Shaping an antibody Fv against a TrmB domain

The starting design is an antibody Fv, with a heavy chain (HC) and a light chain (LC). Its target is a TrmB N-terminal domain-containing transcription regulator from Halobacteria. Every structure here is computed, and every verdict on binding is inferred from those models without any measurement.

Target sequence: MELTHDTAHPAGLPSELDSAQAKLVYFYLEASEGATATDLHQSLGLPKLAILSVLNSLASQGLVEQTDATYVATDSTRRNN

Starting design: VH: QVQLQQSDAELVKPGASVKISCKASGYTFTSHVMHWVKQKPEQGLEWIGYISFRSGTTKYNEKFKGKATLTADKSSSTAYMQLNSLTSEDSAVYFCKMRFQGYWGQGTTLTVSS VL: DIVMTQSQKFMSTSLGNRVSVTCKASQNIDDNLAWFQQKPGQSPKTLIYSAVLRQSGVPDRFTGSGSGTDFTLTINNVQSEDLAEYFCQQSYTSPGTFGGGTKLEIK

Predicted complex (target, then binder):
């Protein structure tokens, strides 16, 4: 299961979160109980394009859901197979 | 590769109901959202609503409330749309799609013939 | 409801040219805009999401740009297989409305 990755992820984090930006965005969404891309840009100081890229990657992996313009972290996935 | 396979075309009479299915294969999508879209020739595309496989939560375009009912079976990765009280205005091609994964079903043609 | 306007219903071009398909929203939708391609007799295919991000497997000659109310899909080096209708859709607020479409012909 873990054979395809060369480096171990930090303990307690989902293995799907490969970048520091993805981890930051995910944890912010989890703590804030949802945010828009504009909220994330303003609060985290990351470029809007980087925010959008991370959000769409997380959403395509099922780690966030989008309701209209608002993104929320999914609440049940501790680890995936 | 994910595929969205929809049920076959339907020919029905006015006043009837129909249930269209959309099965996702290739991955298990327990945390994904299925959208439904209506397309009529020369009238373009209309968003009907969505259902979350994770929560069962639905949201509908107000135009389709009472017309469409969305359900999902997480264990079979299948979403369903029931259309009630059919009229000729319901004749169209209906698509399921997944927004972020970019997948669209092949479409289900519904013909309501008087 | 947010109205999505594609002012050009038809466009015609030649192989190798560059074309731009436009989409205007009736109010600010930030970056919540997708572009789809529908070839005759086929289901739609997602090209661009979040206004600017290319779907996996889409050639890099397709690019999306814009934010707020004015959006553009640009097709560089147009190929014969680009004969299709192109639609935009907003996902800023429900209902997620579509543009009326732009049919591209290749001569």
């Amino acid at each position: 299961m873990e054979l395809t990755h060369d480096t171990a992820h930090p303990a307690g984090l989902p293995s799907e979160l490969d970048s520091a930006q993805a981890k930051l965005v995910y944890f912010y969404l989890e703590a804030s109980e949802g945010a828009t891309a504009t909220d994330l840009h303003q609060s985290l100081g990351l470029p809007k394009l980087a925010i959008l890229s991370v959000l769409n990657s997380l959403a395509s992996q099922g780690l966030v859901e989008q309701t209209d313009a608002t993104y929320v972290a999914t609440d049940s996935t501790r680890r995936n197979n | 590769q994910v595929q969205l396979q929809q049920s076959d075309a339907e020919l029905v009479k006015p006043g009837a109901s129909v249930k269209i299915s959309c099965k996702a294969s290739g991955y298990t999508f327990t945390s994904h959202v299925m959208h439904w879209v209506k397309q009529k020739p020369e009238q373009g595309l209309e968003w009907i609503g969505y259902i979350s496989f994770r929560s069962g939560t639905t949201k509908y375009n107000e135009k389709f409330k009472g017309k469409a009912t969305l359900t999902a079976d997480k264990s079979s990765s299948t979403a369903y749309m029931q259309l009630n009280s059919l009229t000729s205005e319901d004749s169209a091609v209906y698509f399921c799609k997944m927004r972020f994964q970019g997948y669209w079903g092949q479409g289900t043609t519904l013909t309501v013939s008087s | 409801d947010i109205v999505m306007t594609q002012s050009q219903k038809f466009m015609s071009t030649s192989l190798g040219n560059r074309v731009s398909v436009t989409c205007k929203a009736s109010q600010n939708i930030d970056d919540n805009l997708a572009w789809f391609q529908q070839k005759p007799g086929q289901s739609p295919k997602t090209l661009i999401y979040s206004a600017v991000l290319r779907q996996s497997g889409v050639p890099d000659r397709f690019t999306g740009s814009g934010s707020g109310t004015d959006f553009t899909l640009t097709i560089n080096n147009v190929q014969s297989e680009d004969l299709a209708e192109y639609f935009c859709q907003q996902s800023y607020t429900s209902p997620g409305t579509f543009g009326g479409g732009t049919k591209l012909e290749i001569k």

Numbering runs sequentially along each chain, not by an antibody convention. The LC lies against the target's helical residues K48, L52, S53 and N56 and reaches its loop at D68 and A69. HC F100 touches target N56, A59 and Q66, while HC R54 and K59 form salt bridges with target E65 and D68, respectively. Each new design is compared with the template, the best design so far.

LC D31 forms a salt bridge with target K48 and rests against L52. Can you tell whether LC D31->I improves predicted affinity?

Prediction: No, affinity drops. The model cannot place this binder reliably. Isoleucine gives up the charge pairing, and its compact, branched side chain may offer too little in return.

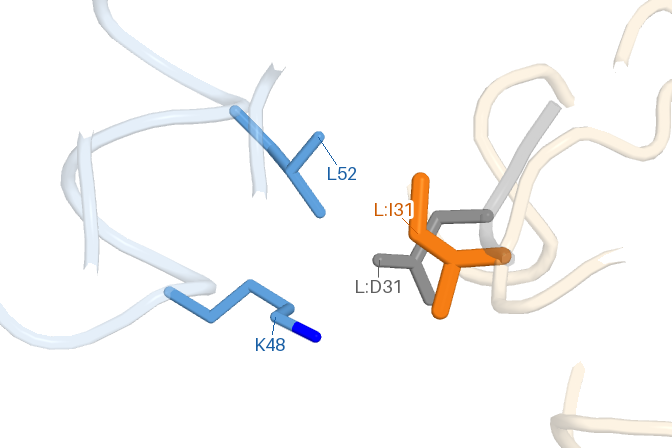
LC D31->I near target K48 and L52, with the old side chain gray, the new one orange and target residues blue. Only one of the repeated predictions is pictured each time, with dashes for its possible hydrogen bonds; the discussion ignores those that don't recur across predictions.

HC T57, in CDR-H2, has no lasting contact with the target. Would the binder be expected to bind better or worse after HC T57->E?

Prediction: Better. The glutamate makes no lasting contact either, though LC S91 gains a backbone hydrogen bond with target A69. The contacts do not explain how this distant change helps. HC E57 joins the template.

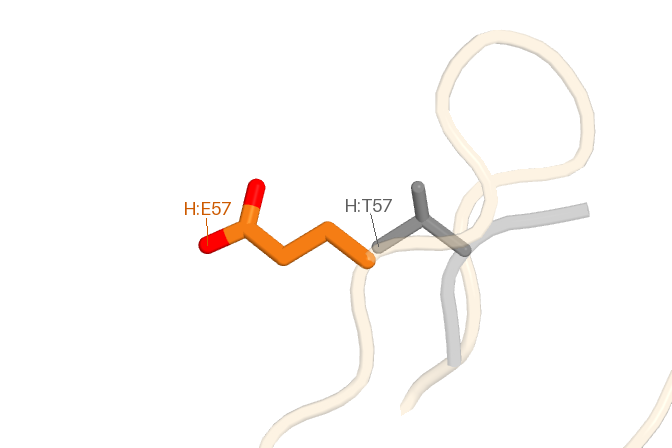
HC T57->E, with no target residue close enough to draw.

LC Y92, in CDR-L3, lies against target A69, and their backbones share a hydrogen bond. Does the LC Y92->V design gain or lose predicted affinity?

Prediction: It loses a great deal. No dependable binding arrangement emerges. Valine branches right beside the backbone, so it may disturb the loop shape that this hydrogen bond needs.

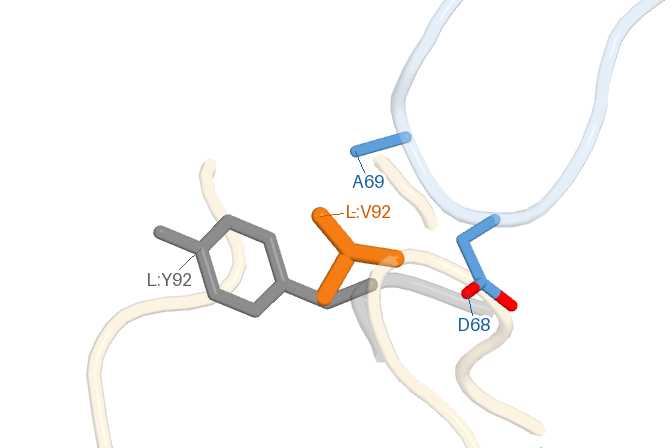
LC Y92->V near target D68 and A69, with the variant laid onto the earlier pose.

LC N32 touches target A69, and LC S50 touches target L52. Is modelled binding increased, decreased or unchanged by LC N32->L/S50->Y?

Prediction: Decreased. The binder shifts. LC L32 meets target T36, while LC Y50 leans on A37 and hydrogen-bonds to the backbones of A37 and A69. The HC picks up contacts, but its K59 loses the salt bridge to target D68, and LC L53 leaves target L52. The bulkier pair probably displaces the binder, though neither substitution can be blamed alone.

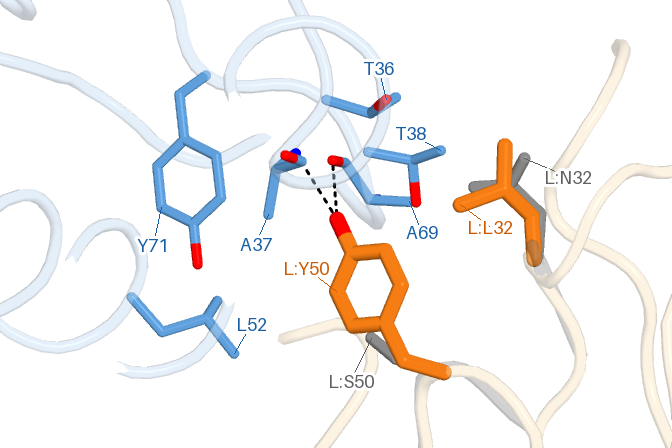
LC N32->L/S50->Y near target T36, A37, L52 and A69, with the old binder laid onto the new pose.

LC L53, in CDR-L2, sits against target L52. Is the LC L53->Y design predicted to be a stronger binder?

Prediction: No, it is far weaker. The model finds no trustworthy placement, so any explanation is tentative. Tyrosine's polar hydroxyl may be hard to accommodate beside this leucine-bearing helix.

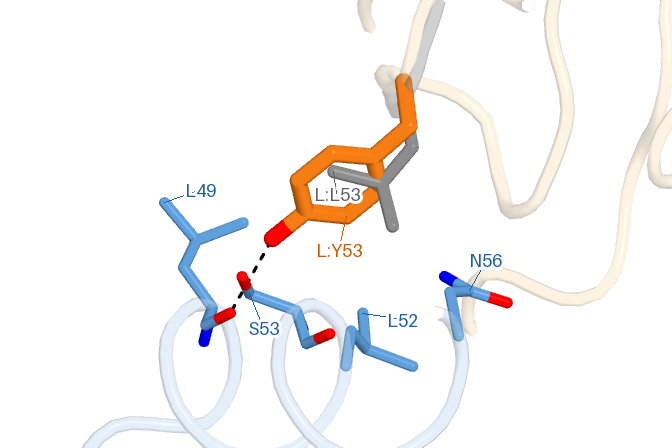
LC L53->Y near target L49, L52, S53 and N56.

LC Y92 meets target A69 through both packing and a backbone hydrogen bond. With LC Y92->S, would the modelled binder hold on more firmly?

Prediction: No, less firmly. Serine keeps the backbone bond but loses the packing, and neighbouring LC S91 loses its own bond to target A69. The tyrosine may help steady this stretch of loop.

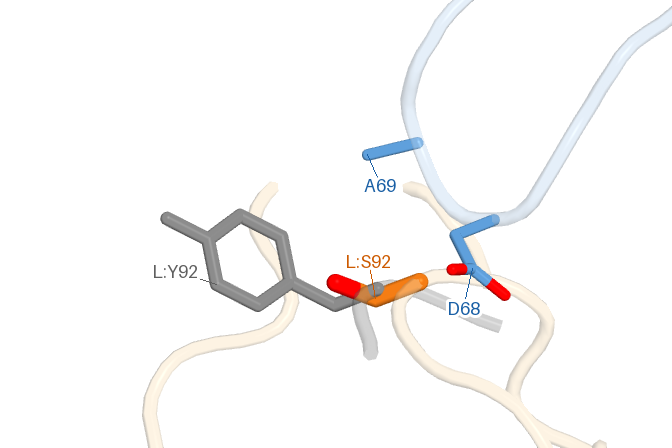
LC Y92->S near target D68 and A69.

HC F100 now touches target A59, while LC D31 pairs with target K48 and touches L52. Can you tell whether HC F100->P/LC D31->Y improves predicted affinity?

Prediction: Yes, affinity improves. HC P100 fits against target A59 and S60, although HC R99 loses contact with Q66. LC Y31 spreads over target K48, L49 and L52, and LC D30 takes over the salt bridge to K48. The ring plausibly adds nonpolar contact while the charge stays paired, and proline may stiffen CDR-H3. Their contributions cannot be separated, and both enter the template.

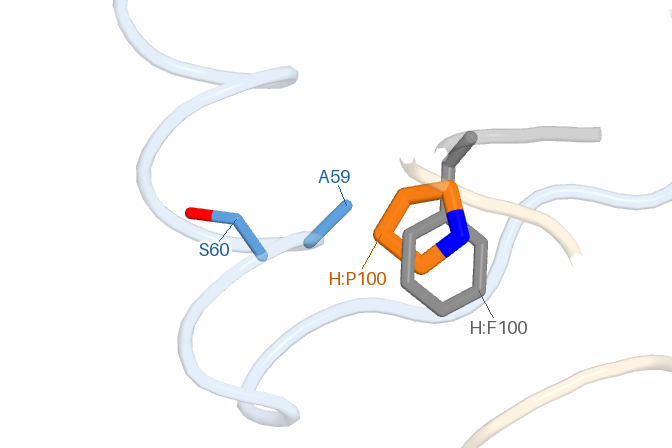
HC F100->P near target A59 and S60.

HC K59 forms a salt bridge with target D68, and LC Y92 lies along target A69. Would predicted binding be better or worse after HC K59->R/LC Y92->D?

Prediction: Neither, it should be similar. Arginine preserves the salt bridge, while LC D92 only grazes target D68 and A69. Tyrosine is apparently not indispensable in this template, although the arginine could be masking a cost.

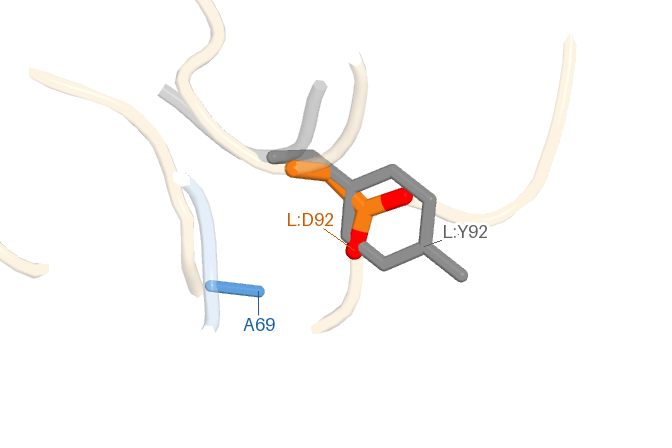
LC Y92->D near target A69.

LC L53 still rests on target L52. Does the LC L53->F design gain or lose affinity in the model?

Prediction: It gains affinity. The ring covers both target L52 and S53, probably making a broader nonpolar contact with the helix. Phenylalanine is tyrosine without the hydroxyl, which points to that group as the earlier problem, though the template has also changed since then. LC F53 is carried forward.

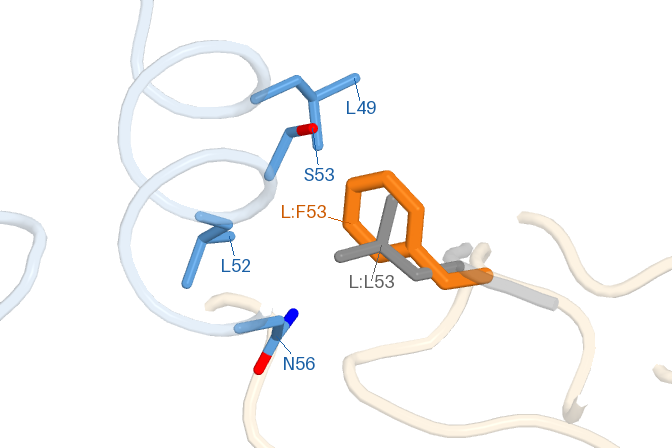
LC L53->F near target L49, L52, S53 and N56.

LC T93 only brushes target D68. Is predicted binding increased, decreased or unchanged by LC T93->V?

Prediction: Unchanged. Valine has much the same shape and makes the same glancing contact, suggesting that threonine's hydroxyl contributes little.

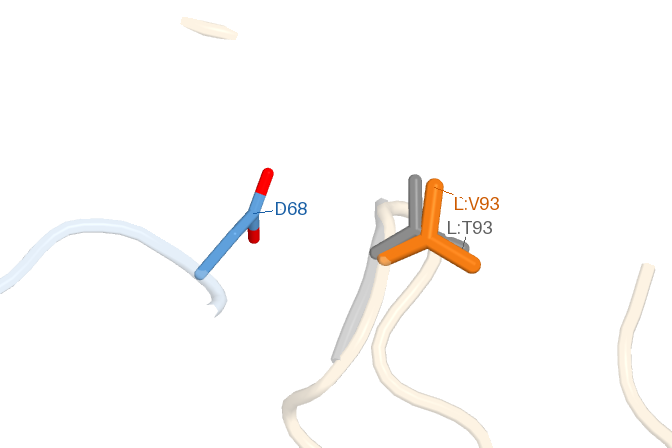
LC T93->V near target D68.

HC S31, in CDR-H1, lies against target G62. Is the HC S31->A design expected to be a stronger binder?

Prediction: No, it binds about as well. Alanine touches target T74 instead, apparently trading one minor contact for another.

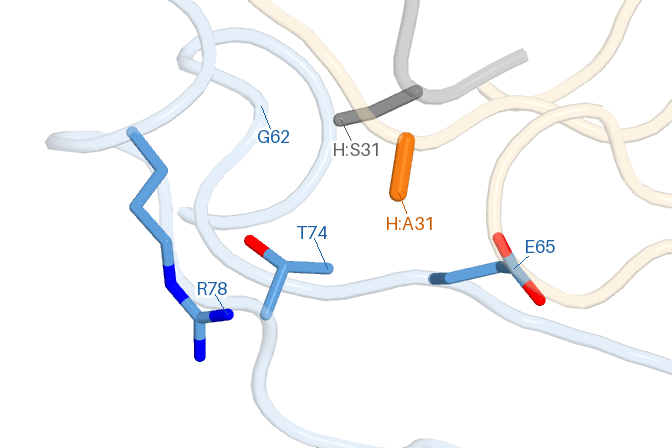
HC S31->A near target G62, E65, T74 and R78.

HC V33 touches target E65 and T67, and LC F53 covers target L52 and S53. With HC V33->L/LC F53->L, would the modelled grip be firmer?

Prediction: No, less firm. HC L33 retains only target E65, and LC L53 only target L52. HC Q101 gains a hydrogen bond to the backbone of target S60, but HC F29 and LC D30 lose packing against Q61 and K48, respectively. Since phenylalanine helped by itself, removing it likely explains at least part of the decline. The effect of HC L33 remains uncertain.

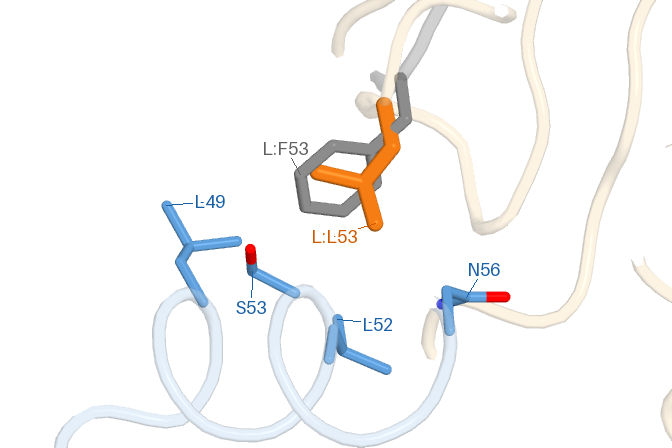
LC F53->L near target L49, L52, S53 and N56.

HC S31 touches target G62, and HC Y50 touches target T67. Can you tell whether HC S31->N/Y50->F improves computed affinity?

Prediction: No, affinity is steady. HC N31 hydrogen-bonds to the backbone of target G62, HC F50 keeps the T67 contact, and LC S94 gains a backbone hydrogen bond to target D68. Extra hydrogen bonds need not help, perhaps because they replace bonds to water.

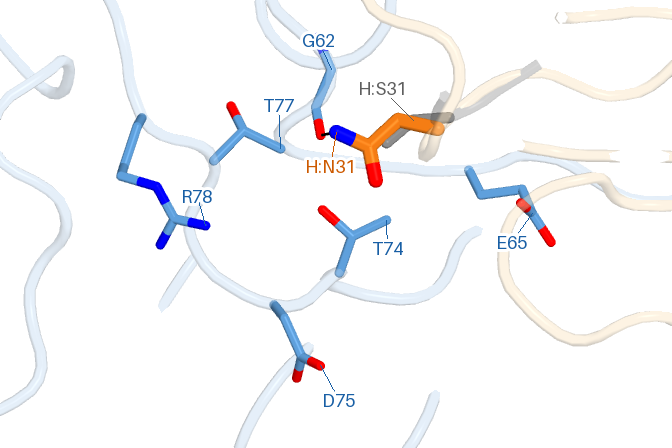
HC S31->N near target G62, E65, T74 and R78.

The template keeps HC S31 beside target G62. Would you expect better or worse binding after HC S31->Y?

Prediction: Neither, it should be similar. Tyrosine also rests on target G62, while HC F29 loses touch with Q61. With small, polar and aromatic side chains all tolerated, this position seems to have room to spare.

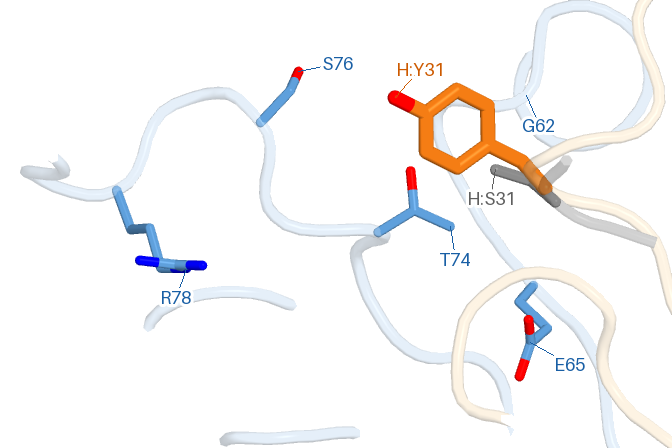
HC S31->Y near target G62, E65, T74 and R78.

LC Q55 makes no persistent contact with the target. Does the LC Q55->H design gain or lose predicted affinity?

Prediction: Neither; affinity is conserved. Histidine does not engage the target either, which probably explains the indifference.

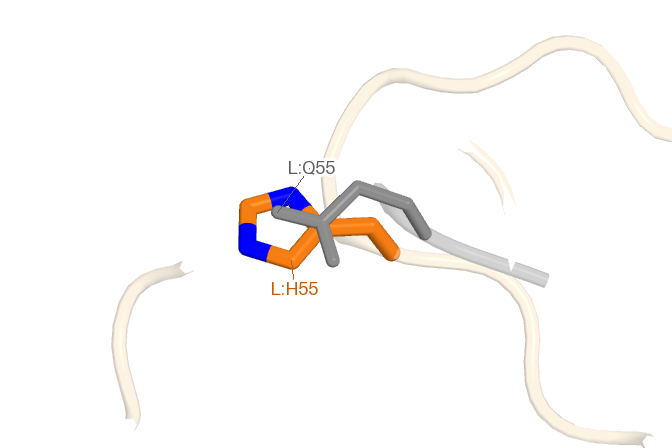
LC Q55->H, with no target residue near enough to show.

LC S91 shares a backbone hydrogen bond with target A69. Is modelled binding increased, decreased or unchanged by LC S91->Y?

Prediction: Unchanged. The bond survives, as it can when a new side chain leaves the backbone in place, and the ring brings no evident benefit.

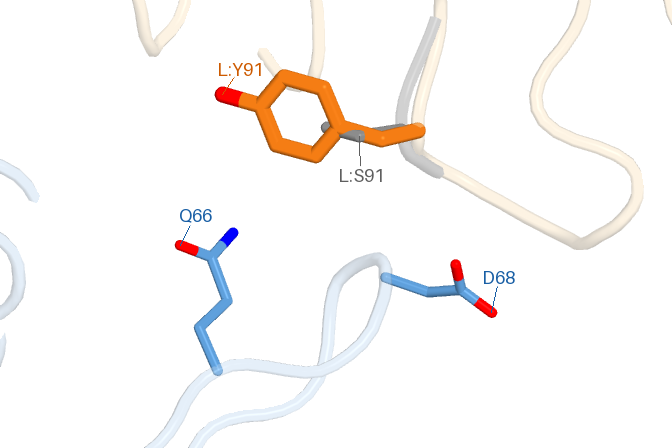
LC S91->Y near target Q66 and D68.

The best design overall carries HC T57->E/F100->P and LC D31->Y/L53->F. It is predicted to bind far better than the start, with a confidently modelled interface.

Final design: VH: QVQLQQSDAELVKPGASVKISCKASGYTFTSHVMHWVKQKPEQGLEWIGYISFRSGETKYNEKFKGKATLTADKSSSTAYMQLNSLTSEDSAVYFCKMRPQGYWGQGTTLTVSS VL: DIVMTQSQKFMSTSLGNRVSVTCKASQNIDYNLAWFQQKPGQSPKTLIYSAVFRQSGVPDRFTGSGSGTDFTLTINNVQSEDLAEYFCQQSYTSPGTFGGGTKLEIK

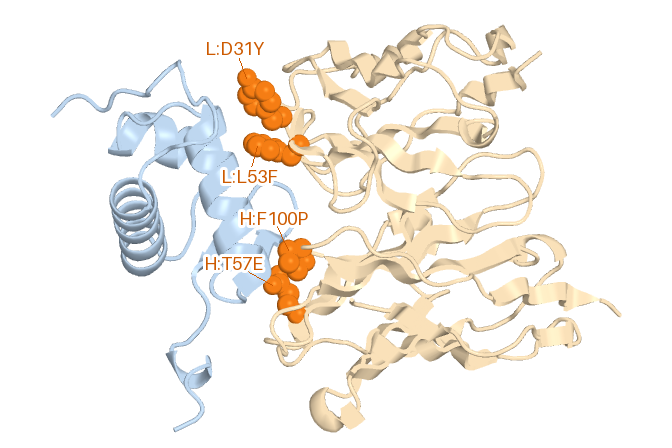
The final complex, with the target pale blue, the binder pale orange and side chains that differ from the start as orange spheres.

The predictions favor aromatic cover on the target's helix, with LC Y31 over K48, L49 and L52, and LC F53 over L52 and S53. An acidic LC D30 pairs with target K48, LC Y49 and S50 meet N56, and HC P100 fits against A59. LC Y31 and HC P100 are supported only as a pair, and HC E57 helps for no visible reason.

Along the target's strand and loop, the favored design keeps positive charges at HC R54 and K59 opposite E65 and D68. It also keeps hydrogen bonds from HC S52 to target E65, HC R99 to Q66 and LC S94 to D68, plus backbone bonds from LC S91 and Y92 to A69. HC position 31 and LC positions 55, 91 and 93 tolerate the substitutions tried without a predicted gain.

The predictions argue against isoleucine at LC 31, tyrosine at LC 53, valine or serine at LC 92, and the bulky pairing of LC L32 with Y50.